The target was a putative phage associated protein from Pseudomonadota.

Target sequence: MIDGQPITLGGREFVAPPVPFSCMRRFADVFEGRATPTVEVMADIVFAALKRNYPDLDQKVFEDECLDVGNLNLAFRAVMQASSAREAAPSGEA

Starting minibinder sequence: SDEEAIEEMFELLREAAEIAKEKNEKAYEVVEEQLDALEKYREGRMGARFFIALAQGGILNDLKLIQSKTGIDLSKVIELVEKVIEIMKKMFQ

Structure prediction before any mutation:
């Protein structure tokens, strides 16, 4: 399990690891500050990060049973904090 | 200069935190998280991209949600955080 930020979503405990690089590439406009992430983008980012520690996590079940309007922002912040704690160099270039 | 911009961001966030503290404890905690992120940025422990994403997605949206759920006017707090984001974007560009 990758070290990260502990969070509780929908009564289930998770350790939120850093975002995967593929997620940073997919949402480069968000991570380069050109776009504000929508609710859907934030949920996708959170799920992509959690999938690293919970490979059997189903996205629909996660979004229906764990994530909701009340905790999405907290979950997103936890993933951003976990990502910054791992960061030695923030650029995504090869 | 970058040092002047960083100090301006601290001043804006401290003002936002003072206003939020008088209005709503949860909003205060959210702003304090952004202040902590700015300190990490100054220490080289957080990059501008994660600072901006945290603020735009996590912090601003939570402040707006708190305002919506409670009816408490957080518009000044939100405005101050938006100013901080714009300063960081200019430094990053």
């Amino acid at each position: 399990m990758i070290d990260g930020q502990p969070i509780t979503l929908g009564g289930r405990e998770f350790v939120a690891p850093p975002v995967p690089f593929s997620c940073m590439r997919r949402f480069a406009d968000v991570f380069e500050g050109r776009a504000t992430p929508t609710v859907e983008v934030m949920a996708d980012i959170v799920f992509a990060a959690l999938k690293r520690n919970y490979p059997d996590l189903d996205q629909k079940v996660f979004e229906d049973e764990c994530l909701d309007v009340g905790n999405l922002n907290l979950a997103f912040r936890a993933v951003m904090q976990a990502s910054s704690a791992r960061e030695a160099a923030p650029s995504g270039e090869a | 200069s970058d040092e002047e911009a960083i100090e301006e961001m601290f001043e804006l966030l401290r003002e936002a935190a003072e206003i939020a503290k008088e209005k709503n404890e949860k909003a205060y905690e959210v702003v304090e998280e952004q202040l902590d992120a700015l300190e990490k940025y100054r220490e080289g422990r957080m990059g501008a991209r994660f600072f901006i994403a945290l603020a735009q997605g996590g912090i601003l949206n939570d402040l707006k949600l708190i305002q919506s759920k409670t009816g408490i006017d957080l518009s000044k707090v939100i405005e101050l955080v938006e100013k901080v984001i714009e300063i960081m974007k200019k430094m990053f560009q």

All structures and binding effects described here were computed rather than measured, so they remain predictions, however plausible.

The G58A mutant was predicted to bind worse than the starting design, which remained the current lead. G58, in the binder's third helix, made a backbone hydrogen bond to the target's R77, and with alanine there the complex could no longer be modelled reliably. Glycine lets a partner come very close to the main chain, so even a methyl group may have obstructed the arginine's approach.

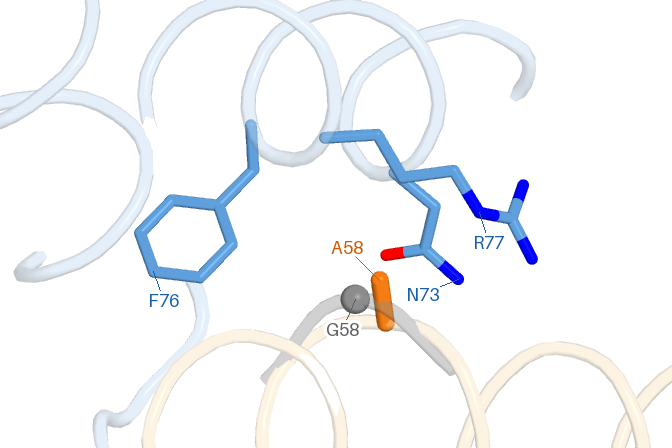
G58A is shown near the target's N73, F76 and R77, with the old side chain gray, the new one orange and target residues blue. In every panel, a dashed line is a polar contact in that particular model; the discussion ignores those that don't recur across predictions.

R49E was expected to leave affinity about the same, and was not kept. Early in the third helix, the binder's R49 lay against the target's M24, and glutamate reached both M24 and F31. Elsewhere the binder's D62 gained a hydrogen bond to the target's N73, while its F50 and L54 lost touch with the target's E87 and Q81, respectively. The positive charge at 49 seemed dispensable.

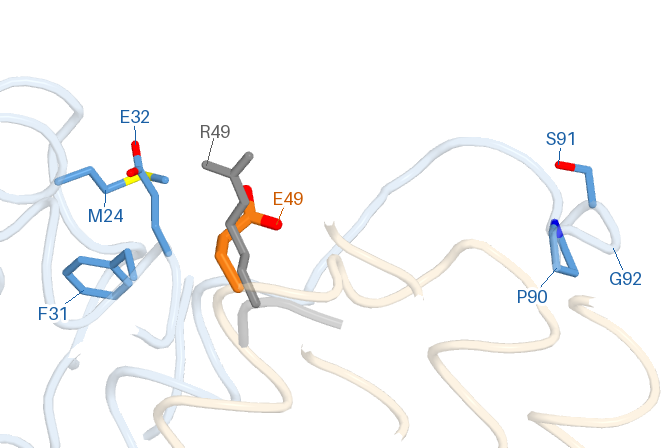
R49E is shown with the target's M24, F31, E32, P90, S91 and G92.

For R49P, the predicted effect was neutral, and the current lead stood. Proline rested on the target's F31 instead of M24, and the binder's F50 and L54 slipped away from the target's S84 and Q81, respectively. Proline is often tolerated at the start of a helix, where the backbone amide has no helical hydrogen bond to make, which may explain the lack of a penalty.

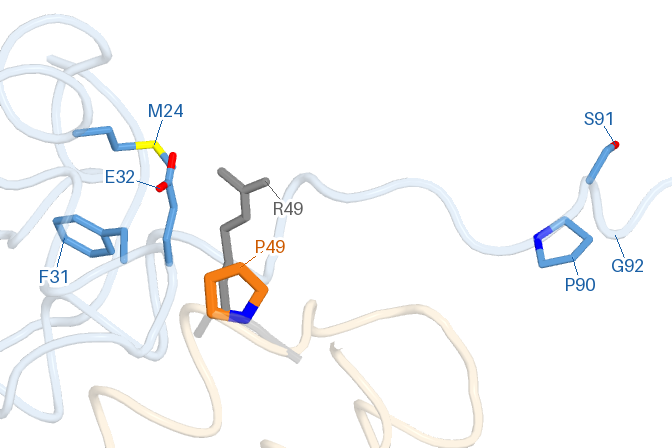
R49P is shown beside the target's M24, F31, E32, P90, S91 and G92.

K40H was less likely to bind, by the model, and was discarded. From the binder's second helix, K40 had donated a hydrogen bond to the target's Q81, whereas the histidine mutant had no dependable placement on the target. Histidine is shorter, stiffer and mostly uncharged, so it may have been unable to reach the glutamine as lysine did.

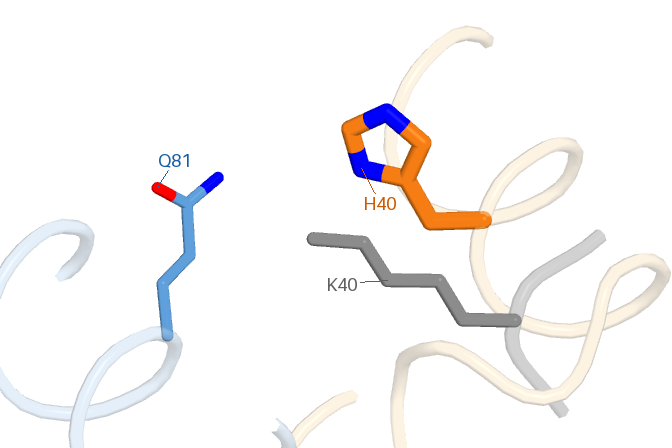
K40H is shown with the target's Q81.

G47A was predicted to bind about as well as the current lead, and was not adopted. G47, in the loop before the binder's third helix, made a backbone hydrogen bond to the target's E87. Alanine lost that bond and only grazed the target's S84. The binder's D62 gained its hydrogen bond to the target's N73, and L54 lost contact with the target's Q81, so gains and losses may have roughly cancelled.

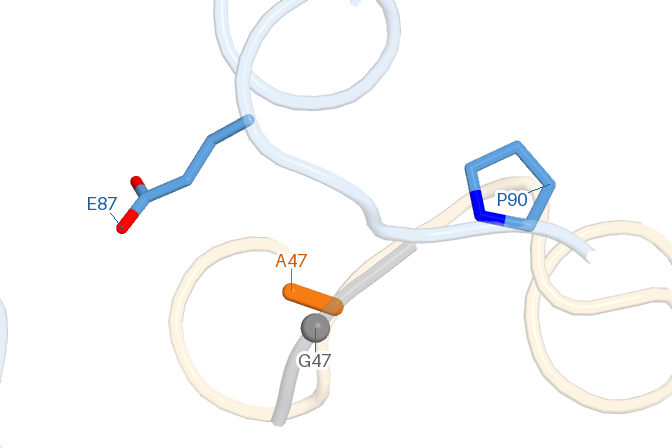
G47A is shown near the target's E87 and P90.

L54P was expected to be a much weaker binder, and was dropped. The binder's L54 sat within the third helix and nestled against R77, M80 and Q81 on a target helix. With proline, no convincing complex emerged. The mutation removed a large hydrophobic side chain along with a backbone amide hydrogen, so lost packing and a distorted helix could both have contributed.

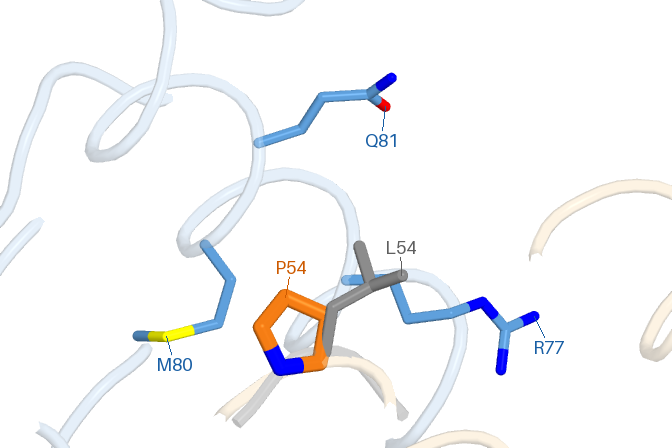
L54P is shown against the target's R77, M80 and Q81.

Q56R was expected to reduce affinity, and was set aside. Q56, on the binder's third helix, both leaned on the target's T36 and hydrogen bonded to it. Arginine still touched T36 but bonded instead to the backbone of the target's G33 and A35. The binder's D62 again picked up a bond to the target's N73, and L54 again left the target's Q81. The new bonds might have looked favorable, and the contacts alone did not explain the decline.

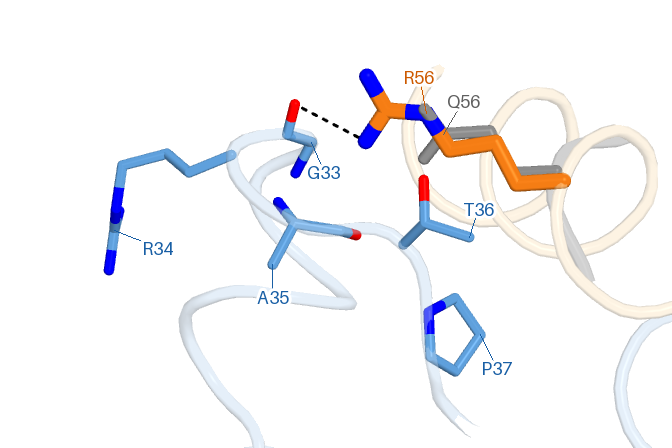
Q56R is shown alongside the target's G33, R34, A35, T36 and P37.

With Q56N, predicted binding was essentially unchanged, and so was the current lead. Asparagine retains the amide on a side chain one carbon shorter. It gave up the hydrogen bond to the target's T36 and merely brushed T36 and P37, while the binder's L54 lost its contact with the target's Q81. That hydrogen bond was apparently not essential in this design.

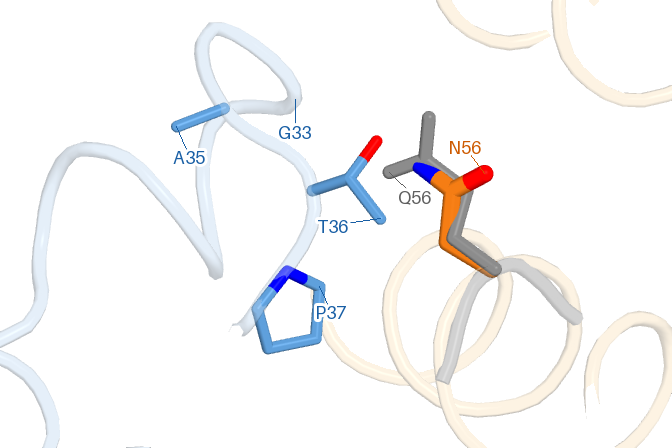
Q56N is shown with the target's G33, A35, T36 and P37.

The I59V mutant was predicted to bind worse, and was not retained. The binder's I59, in the third helix, lay against the target's R77, and the valine mutant could not be placed with any certainty. An arginine offers a sizeable nonpolar surface along its stem, and removing a single carbon from isoleucine may have left too little side chain to cover it.

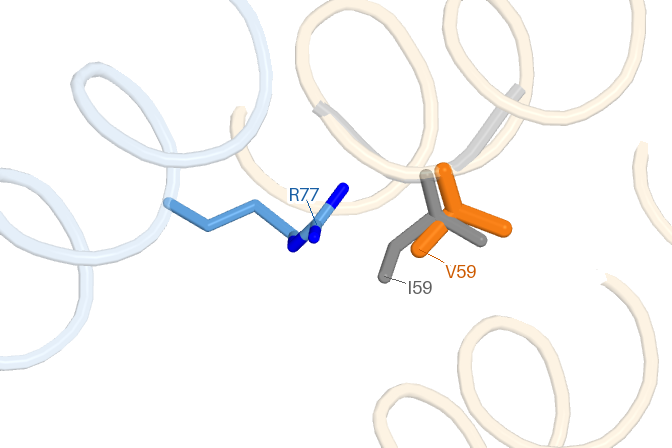
I59V is shown next to the target's R77.

For R49L, the predicted effect was strongly negative, and the mutation went no further. Leucine might have seemed a natural partner for the target's M24, which the binder's arginine had touched, yet no reliable complex was found. Glutamate and proline had both been tolerated here, so neither the lost charge nor the lost length was a sufficient explanation. The cause remained unclear.

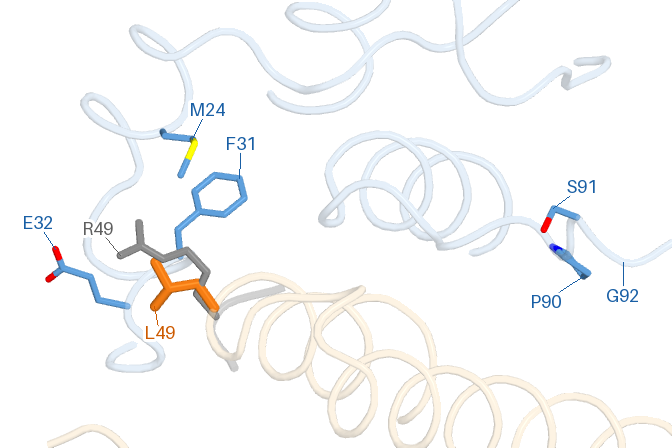
R49L is shown near the target's M24, F31, E32, P90, S91 and G92.

L65V was expected to be a weaker binder than the current lead, which stayed in place. Toward the far end of the binder's third helix, L65 made a hydrophobic contact with V69 in a target loop. Valine lost it and came only marginally within reach of the target's N73. Its shorter side chain probably could not span the gap, and branching next to the backbone also suits a helix less well.

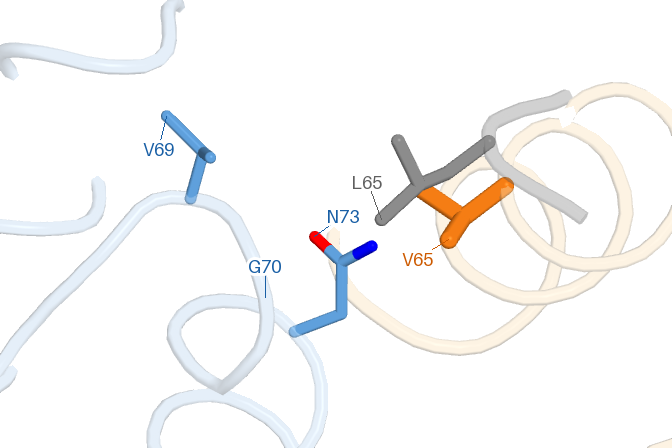
L65V is shown with the target's V69, G70 and N73.

I59E was far less likely to bind, by the model, and was discarded. Although glutamate could in principle pair with the target's R77, replacing the isoleucine that rested on it left no credible bound arrangement. Taken with the valine result, this suggested that the binder needed nonpolar bulk at 59. With its E33 and D62 already forming salt bridges to R77, another acid probably had little to add.

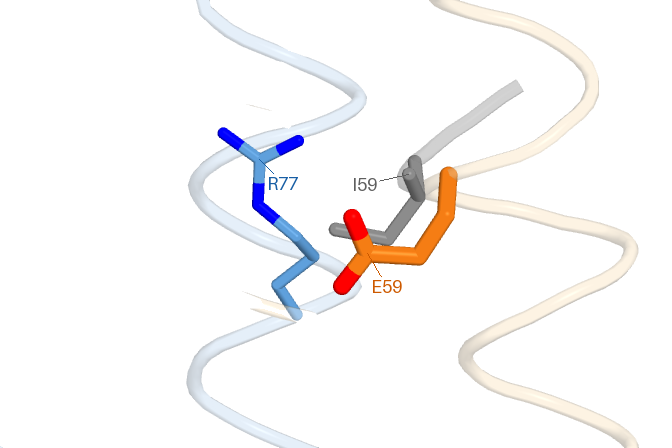
I59E is shown beside the target's R77.

R45P was predicted to bind much worse, and was left behind. R45, in the loop between the binder's second and third helices, had only a glancing contact with the target's S84, yet the proline mutant gave no trustworthy complex. So slight a contact could hardly explain the result. Proline may instead have restricted the loop that positioned the binder's M46 and G47 against the target.

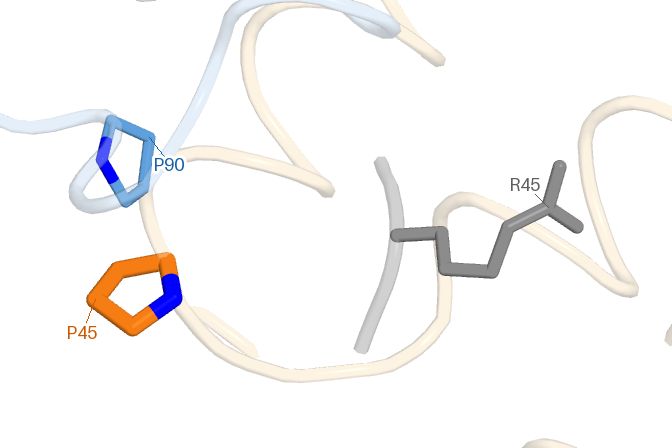
R45P is shown near the target's P90, with the mutant laid onto the earlier design's pose.

A53P was expected to enhance affinity greatly, and became the current lead. In the binder's third helix, A53 had only skimmed the target's F31, F76 and M80. Proline fitted against all of these and reached the target's V30 as well. Around it, the binder's R49 gained a salt bridge to the target's E87, I52 met the target's G33, and D62 hydrogen bonded to the target's N73.

The ring seemed to fill a hydrophobic hollow that alanine had left underused, and proline's ring hydrogens interact well with aromatic faces. Any cost to the helix was apparently outweighed. The contrast with L54P next door was instructive, since proline there had replaced a large, well-seated side chain, whereas here it added bulk to a small one.

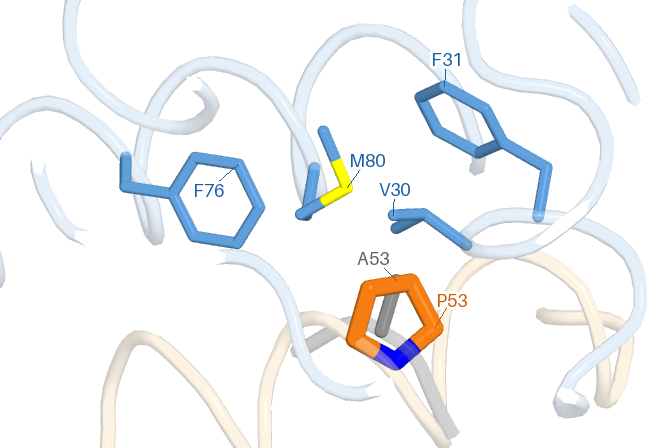
A53P is shown among the target's V30, F31, F76 and M80.

G47A, now made on the A53P background, was predicted to make little difference and was not kept. The loop's backbone hydrogen bond moved from the target's E87 to S84. The binder's F50 gained contact with the target's M80, while I52 lost its contact with the target's G33. As before, the loop appeared to accommodate a methyl group by exchanging one interaction for another.

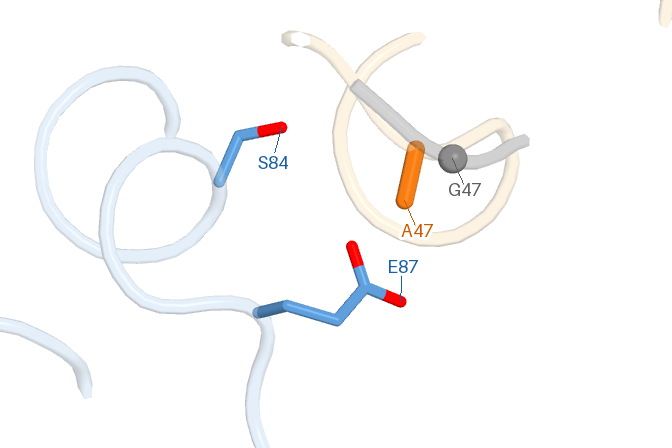
G47A is shown with the target's S84 and E87.

The predicted effect of Q56T was negative, so the current lead kept its glutamine. Threonine still lay against the target's T36 but no longer hydrogen bonded to it. Asparagine had lost the same bond without a clear penalty, albeit before A53P, so that loss may not have been the whole story. Threonine's branched side chain may also have sat poorly in the binder's helix.

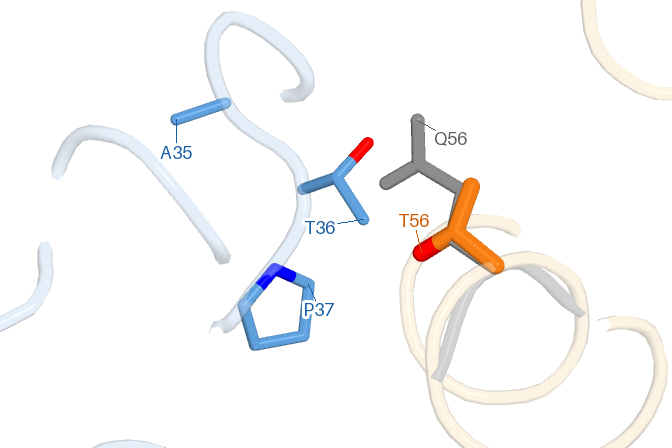
Q56T is shown near the target's A35, T36 and P37.

L54F was predicted to bind better, and A53P+L54F took over as the current lead. Phenylalanine lay against the same target residues as leucine had, R77, M80 and Q81, and its broad, flat ring probably covered them more fully. Aromatic rings pair well with both methionine and arginine. The binder's Q56 also gained contact with the target's P37, while K40 lost its hydrogen bond to the target's Q81, which was evidently dispensable in this setting.

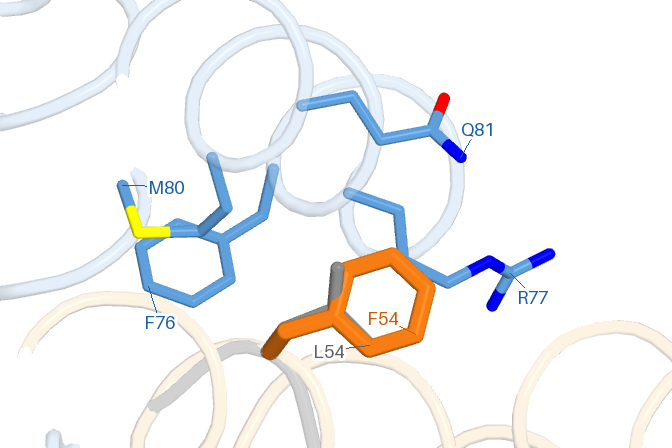
L54F is shown against the target's F76, R77, M80 and Q81.

G47P was about as likely to bind as the current lead, by the model, and was not adopted. Proline has no amide hydrogen to donate, and the backbone bond to the target's E87 disappeared, but the ring settled against the target's S84 and E87. That packing may have made up for the bond. Unlike position 45 in the same binder loop, this site accepted proline.

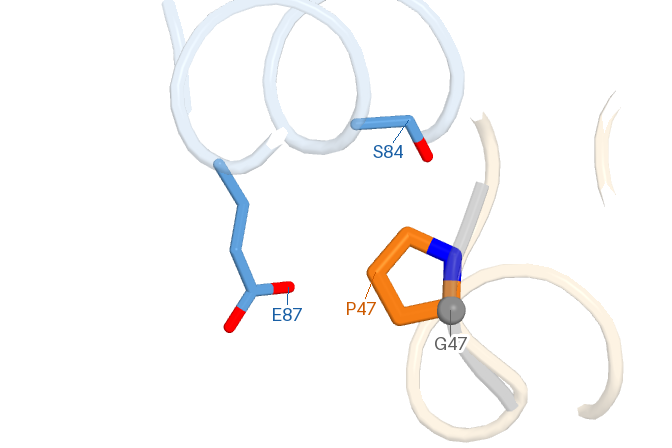
G47P is shown beside the target's S84 and E87.

E33K was expected to have little effect on affinity, and was not carried forward. E33, on the binder's second helix, formed a salt bridge with the target's R77, whereas lysine made only a faint contact with it. That a charge reversal cost so little suggested that this bridge was secondary, perhaps because the binder's D62 could still supply a negative partner for the arginine.

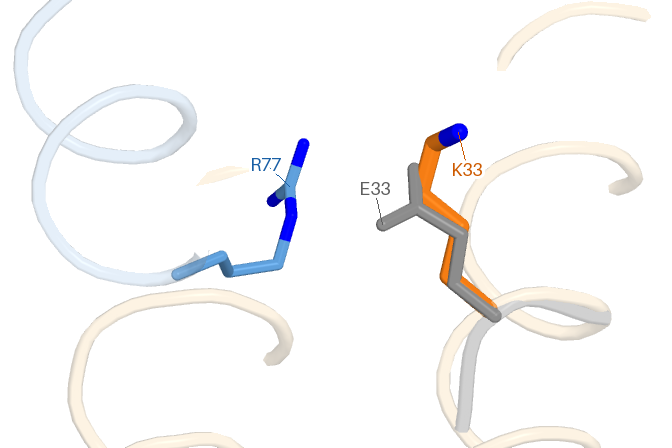
E33K is shown with the target's R77.

The best design overall was A53P+L54F, which was predicted to bind far better than the starting design and had a confidently modelled interface.

Final sequence: SDEEAIEEMFELLREAAEIAKEKNEKAYEVVEEQLDALEKYREGRMGARFFIPFAQGGILNDLKLIQSKTGIDLSKVIELVEKVIEIMKKMFQ

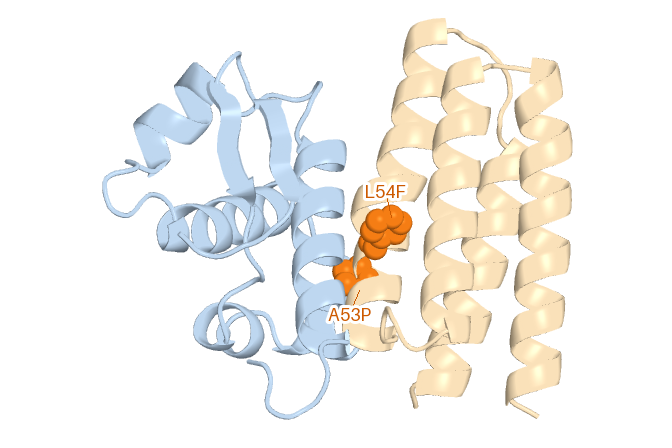
The final complex is shown with the target pale blue, the binder pale orange and the side chains changed from the start, A53P+L54F, as orange spheres.

Taken together, the predictions favored a binder whose third helix filled the nonpolar surface formed by the target's V30, F31, F76 and M80. Proline at binder position 53 gave the largest gain, and an aromatic ring at 54, lying across the target's R77, M80 and Q81, added to it. The binder's F50, never mutated, extended this patch over the target's M24, F31, S83, S84 and E87.

The target's R77 was the other focus. The predictions favored glycine at binder position 58, which let the backbone bond to it, and isoleucine at 59 to lie against it. The binder's D62 supplied a salt bridge and also bonded to the target's N73, although its contribution was not tested directly. Toward the edges, an amide side chain suited binder position 56 beside the target's T36, while lysine at 40 and leucine at 65 were preferred to the shorter replacements tried. Binder positions 33 and 47 tolerated their substitutions, and 49 accepted glutamate or proline.

The changes to avoid in the binder, by these predictions, were proline at 45 or 54, leucine at 49, arginine or threonine at 56, added bulk at 58, and a smaller or acidic side chain at 59. The modelled gains came from fitting rings closely against the target's hydrophobic surface, and extra hydrogen bonds alone were a poor guide.